The target is a DUF4252 domain-containing protein from Myroides, possibly just one domain of it.

Target sequence: MKYIIKKAIITLLFVFGFSLNFFAQEAFSEFEKDKQVNNVIVNKKMFEMMSNVKVNQSSEEDKAYFNLIKKLDNLRVFHTKNDASKSKMTTAVADYASKKGLKQFSSSNKNGAEVTIYINKDGSATNVNELVMLNQDSSKGENSIMYLQGSFSINEISALTNKMNLPVGDSFK

Starting binder sequence: EEVRRLRLRGYEVEVRRRGDATHLRIRRVGSPRAARFVYRDDELEARNLDDVEGNHAEVMAIAAQVAQEL

Folding the sequences together gives this model.
Amino acid sequence: MKYIIKKAIITLLFVFGFSLNFFAQEAFSEFEKDKQVNNVIVNKKMFEMMSNVKVNQSSEEDKAYFNLIKKLDNLRVFHTKNDASKSKMTTAVADYASKKGLKQFSSSNKNGAEVTIYINKDGSATNVNELVMLNQDSSKGENSIMYLQGSFSINEISALTNKMNLPVGDSFK
Amino acid sequence: EEVRRLRLRGYEVEVRRRGDATHLRIRRVGSPRAARFVYRDDELEARNLDDVEGNHAEVMAIAAQVAQEL
């Protein structure tokens, strides 16, 4: 326990979703155990705790960030430079989007980074409940997945990714 | 009193349980300046977040994550 905790970045412990179906898994959970993949995981309880922390909200980006985290339920980010893990991420995103009936919201290529964003089928740029982003950066040899649940607009995401220093490259700039 | 130490995303986290509360100190690796948090009764309070070098929102997320594990 102590040895694992000294090495741990994120824990999977909170059982959101298991109250309804104990066979359900968190999105992209296969990457949580992959030692070649870095992760950032924030669940609903963590967002609630963060939203209650008293902080000086001095900038417009700070205000946007704190307003956003009150509307978020789940954040899961995965990042890797490992070739096998990169390939698994590409497959996992395509499979997840197909299985959940997500629609492709955008696809872009800047400076060797291909960024594809899927959202819930009934979503729009200003009303998203479930988002999956895949960043395939061949210039840096990196892939990342961002999974986000809540009630948000696409334009709000940059405040989150910037303030949390998420390893998603320029995906939301 | 048990003291646990972690390293997450370039930060060092020190966890101390004191009575009914858990105290967190979070600092960027190599920095003398740490943010302090107190976790009690499912509430997380930041004591000096402005003192830490680095991204305040990232430090808050790390604190919340660690508190959830304990």

All structures and binding changes here come from a prediction model's assessment of each interface, not from measurement.

Problem: Would Q65L, in the binder's helix, strengthen its grip on the target?

Solution: No, the predicted grip weakens. The mutation makes a polar side chain hydrophobic, but neither the start nor the variant is placed reliably on the target, so contacts cannot explain the difference. The start remains the working design.

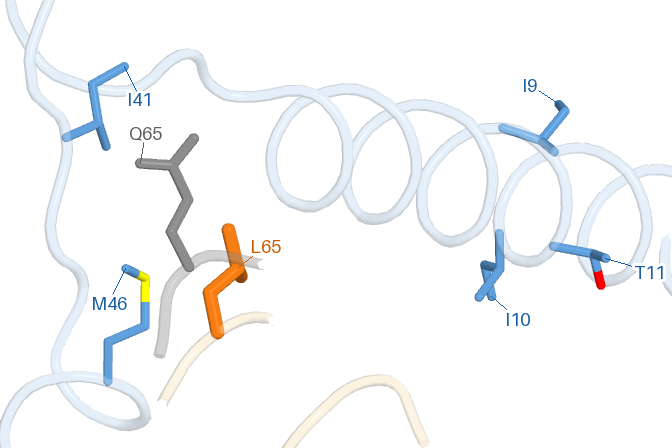
Q65L with target I9, I10, T11, I41 and M46, showing the old side chain in gray, the new one in orange and target residues in blue. Here and below, any dashes link polar atoms that lie close in one sampled model; the text follows the consensus of the predictions, so the two can differ.

Problem: Does L44R, in the binder's fifth strand, improve complementarity with the target?

Solution: No, modelled binding worsens. A hydrophobic side chain gives way to a long, charged one. The binder's placement is again uncertain before and after, so no particular contact can be blamed, and L44 stays.

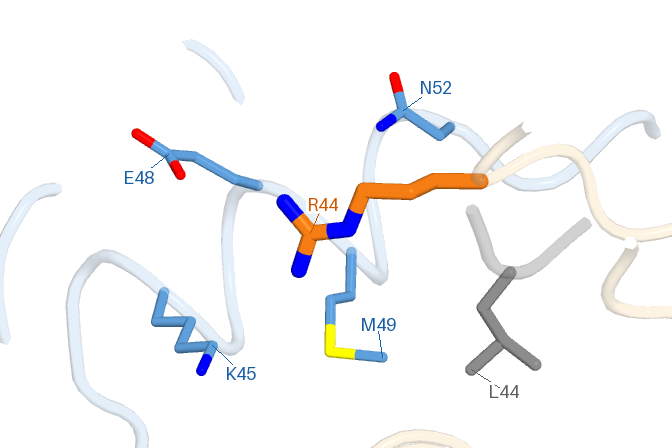
L44R with target K45, E48, M49 and N52, the old binder overlaid on the new pose.

Problem: Does R9L, in a binder loop, favour binding or disfavour it?

Solution: The prediction disfavours it. Here a charge is exchanged for a hydrophobic group, but there is still no dependable pose from which to read a cause. The working design is unchanged.

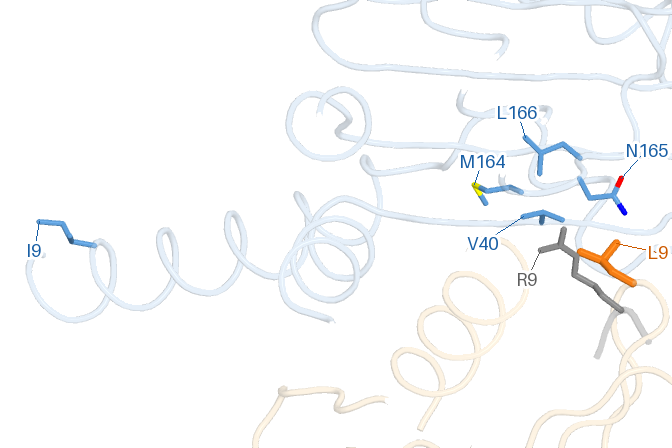
R9L with target I9, V40, M164, N165 and L166.

Problem: Can you tell whether M60I, in the binder's helix, damages the interface?

Solution: It does not: predicted binding benefits greatly. With methionine the binder has no settled placement, whereas with isoleucine it docks, and I60 rests against target M50 and V53. Both side chains are hydrophobic, so shape probably matters: compact, branched isoleucine may fit this nonpolar spot more precisely than flexible methionine. This variant becomes the working design.

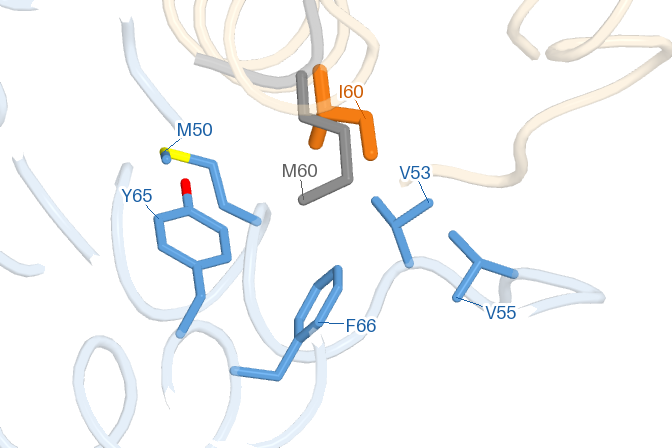
M60I with target M50, V53, V55, Y65 and F66.

Problem: Would R9M, in the binder's loop, tighten its hold on the target?

Solution: No, the computed hold is far weaker. In the working design, binder R9 lies against target V40. Methionine retains much of arginine's length without its charge, yet the complex loses its reliable pose. Arginine may supply something beyond nonpolar contact, though the contacts do not reveal what. R9 stays.

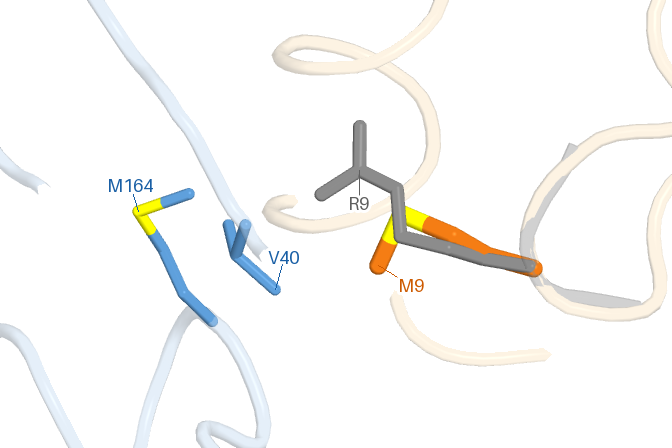
R9M with target V40 and M164, the variant overlaid on the earlier design's pose.

Problem: Does R9V, at the same loop position, make the binder more complementary to the target?

Solution: No, predicted binding is much worse. Short, branched valine replaces the arginine that touches target V40, and the docking again becomes uncertain. Since leucine and methionine also fare poorly, lost length is unlikely to be the whole explanation. The mutation is dropped.

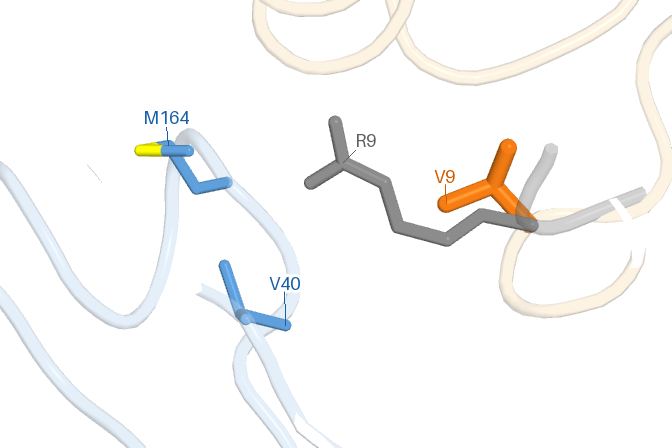
R9V with target V40 and M164.

Problem: Is Y39K, in the binder's fourth strand, favourable or unfavourable for binding?

Solution: It is predicted to be unfavourable. Binder Y39 leans on target M49, while lysine finds no lasting partner, and binder Q65 also loses touch with target M46. An aromatic ring offers methionine a broad surface that a slender, charged chain probably cannot replace. The working design keeps Y39.

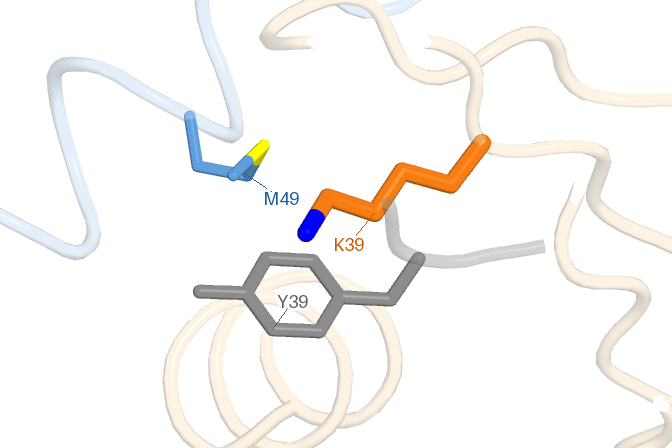
Y39K with target M49.

Problem: Does Q68D, near the end of the binder's helix, harm the interface?

Solution: No, modelled binding benefits. Glutamine rests against target K45, whereas aspartate hydrogen-bonds to target N43 and touches target M46. Binder A67 also gains contact with target M49. The shorter side chain's hydrogen bond may anchor this end of the helix beside the target's methionines. Q68D joins M60I in the working design.

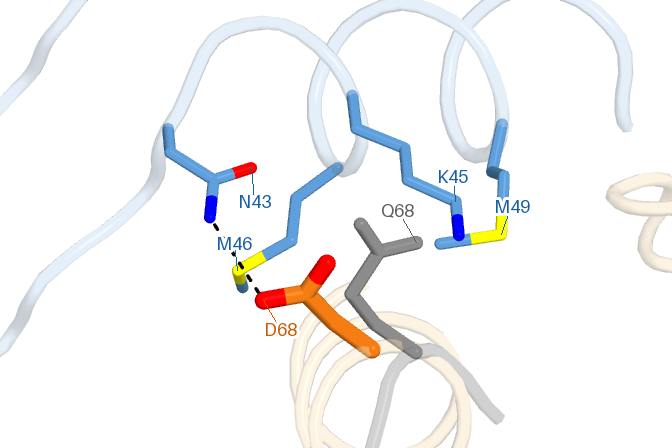
Q68D with target N43, K45, M46 and M49.

Problem: Would A61V, in the binder's helix, strengthen the grip?

Solution: No, predicted binding stays roughly where it was. Alanine and valine both contact target M50, so the added bulk reaches no new partner. Elsewhere, binder D42 loses contact with target K45, and binder Q65 with target M46. Valine seems tolerated without adding anything, and it is not carried forward.

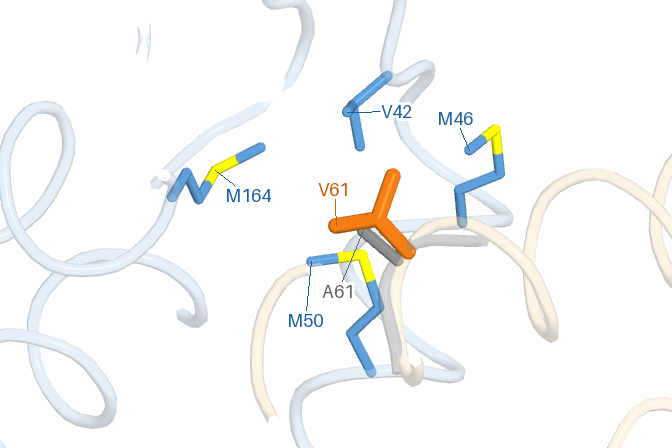
A61V with target V42, M46, M50 and M164.

Problem: Does L44F, in the binder's fifth strand, improve the fit between the two surfaces?

Solution: No, computed binding falls sharply. Binder L44 touches both M49 and V53 of the target, but phenylalanine keeps only M49. Its flat, rigid ring probably cannot follow the surface as leucine's branched tip does. L44 is retained.

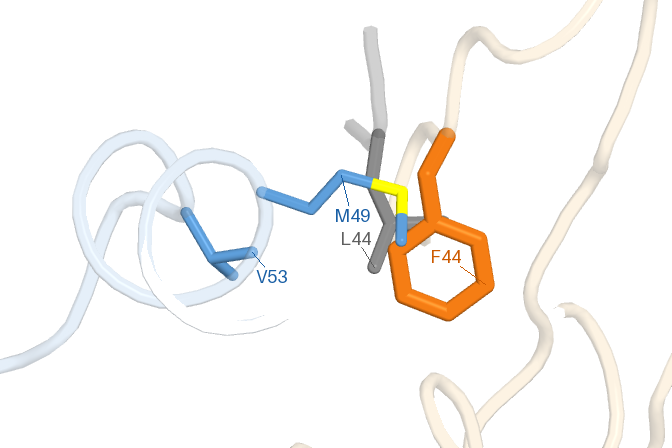
L44F with target M49 and V53.

Problem: Does I60A, in the binder's helix, favour binding or disfavour it?

Solution: The model strongly disfavours it. Isoleucine sits against target M50 and V53, while alanine only grazes M50, and binder L44 loses target V53 too. New contacts, a hydrogen bond from binder D50 to target N56 and packing between binder A57 and target M164, do not compensate. Alanine likely leaves this spot underfilled, so the position appears to need bulk as well as shape. I60 stays.

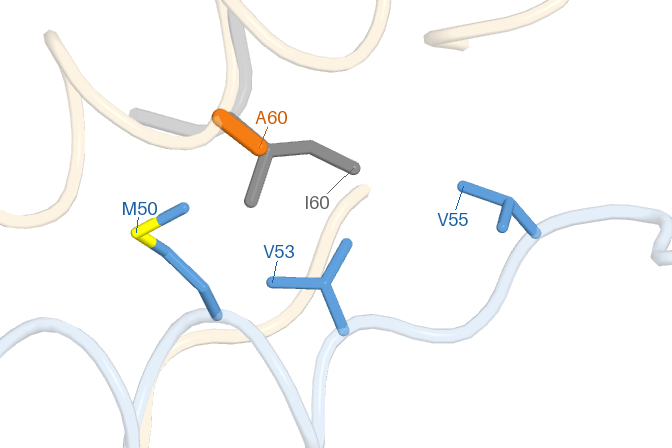
I60A with target M50, V53 and V55.

Problem: Can you tell whether R9V damages the interface now that the working design carries Q68D?

Solution: It does: predicted binding suffers badly. The binder shifts on the target, and arginine's contact with target V40 gives way to valine's faint brush with target L13. Binder D42 also parts from target K45. The improved helix evidently does not make up for changing this loop, and R9 stays.

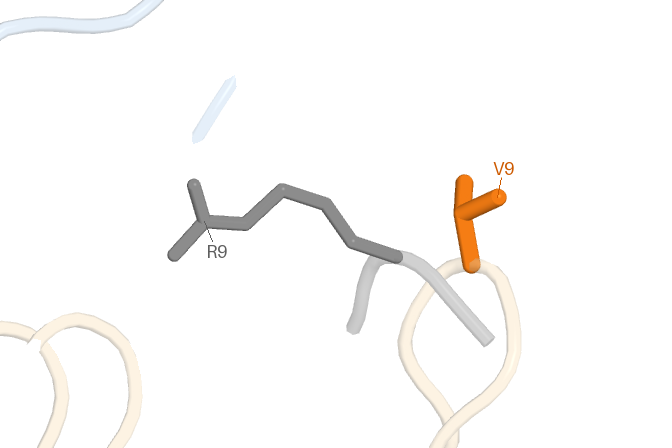
R9V with the old binder overlaid on the new pose and no target residue near enough to be drawn.

Problem: Would A64Q, in the binder's helix, give it a firmer hold?

Solution: No, the expected hold is far weaker. Binder A64 nestles among target M46, M49 and M50, and with glutamine the complex has no trustworthy pose. A larger, polar side chain probably crowds this close, hydrophobic fit. The working design keeps alanine.

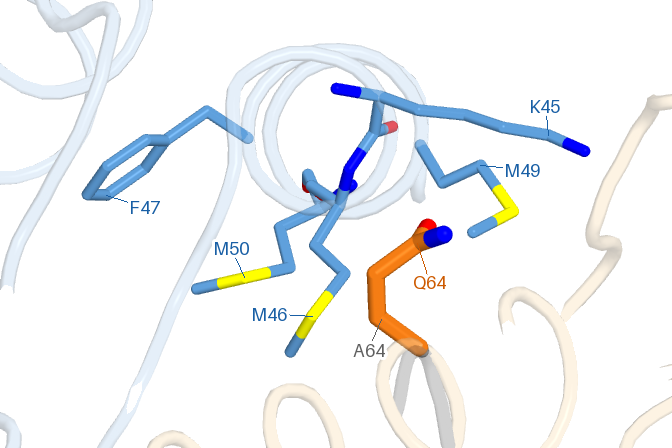
A64Q with target K45, M46, F47, M49 and M50, the variant overlaid on the earlier design's pose.

Problem: Does N55Y, in a binder loop, improve complementarity at the interface?

Solution: No, modelled binding is about the same. Asparagine hydrogen-bonds to the backbone of target K163, while tyrosine instead lies against target N165. Binder E58 gains contact with target M164, but binder D42 loses target K45 and binder L44 loses target M49. These changes may roughly cancel, and N55 is kept.

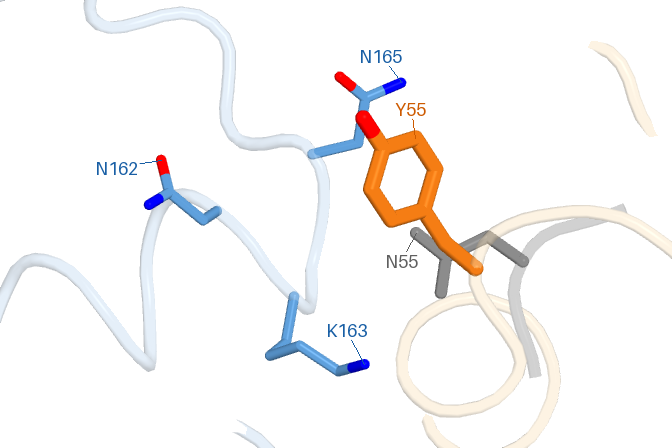
N55Y with target N162, K163 and N165.

Problem: Is A61M, in the binder's helix, good or bad for binding?

Solution: The prediction favours it. Alanine touches only target M50, whereas methionine keeps that contact and extends to target V40, V42 and M164. Since valine makes little difference here, the gain probably comes from a long, flexible chain reaching more distant hydrophobic surface. A61M enters the working design.

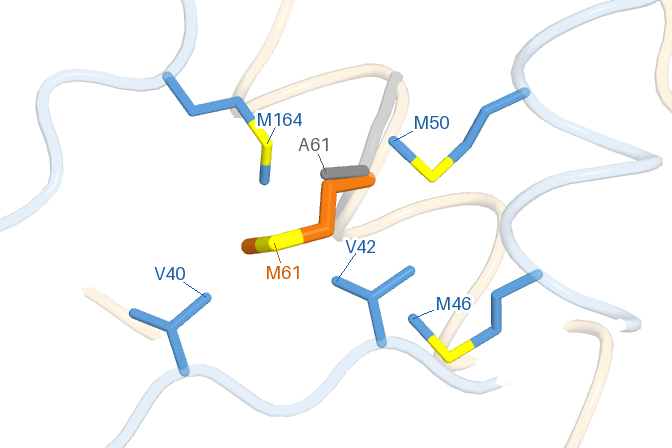
A61M with target V40, V42, M46, M50 and M164.

The best design overall combines M60I, A61M and Q68D. It is predicted to bind far better than the start, and its modelled interface is confident.

Final binder sequence: EEVRRLRLRGYEVEVRRRGDATHLRIRRVGSPRAARFVYRDDELEARNLDDVEGNHAEVIMIAAQVADEL

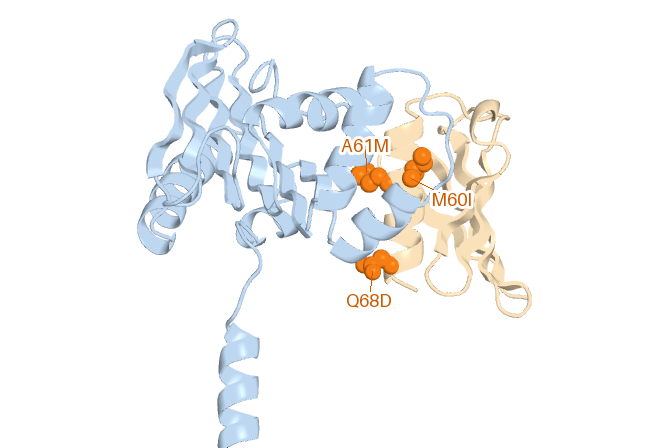
The whole final complex, with the target pale blue, the binder pale orange and side chains that differ from the start as orange spheres.

The predictions favour a binder helix fitted against the target's methionine-rich patch of M46, M49 and M50, with each side chain sized to its place. Binder position 60 suits branched isoleucine against target M50 and V53. Position 61 benefits from methionine's reach toward target V40, V42 and M164, while position 64 suits a small alanine. From the binder's strands, aromatic Y39 covers target M49, and L44 spans target M49 and V53.

Polar contacts border this core. Binder D68 hydrogen-bonds to target N43, and in the final model target K45 takes a hydrogen bond from binder Y39 and a salt bridge from binder D42. Binder N55 bonds to the backbone of target K163, although tyrosine does about as well there.

The predictions argue against lysine at binder position 39, arginine or phenylalanine at 44, alanine or methionine at 60, and glutamine at 64. They also favour keeping binder R9 over every hydrophobic replacement tried, although it has no steady target contact in the final model.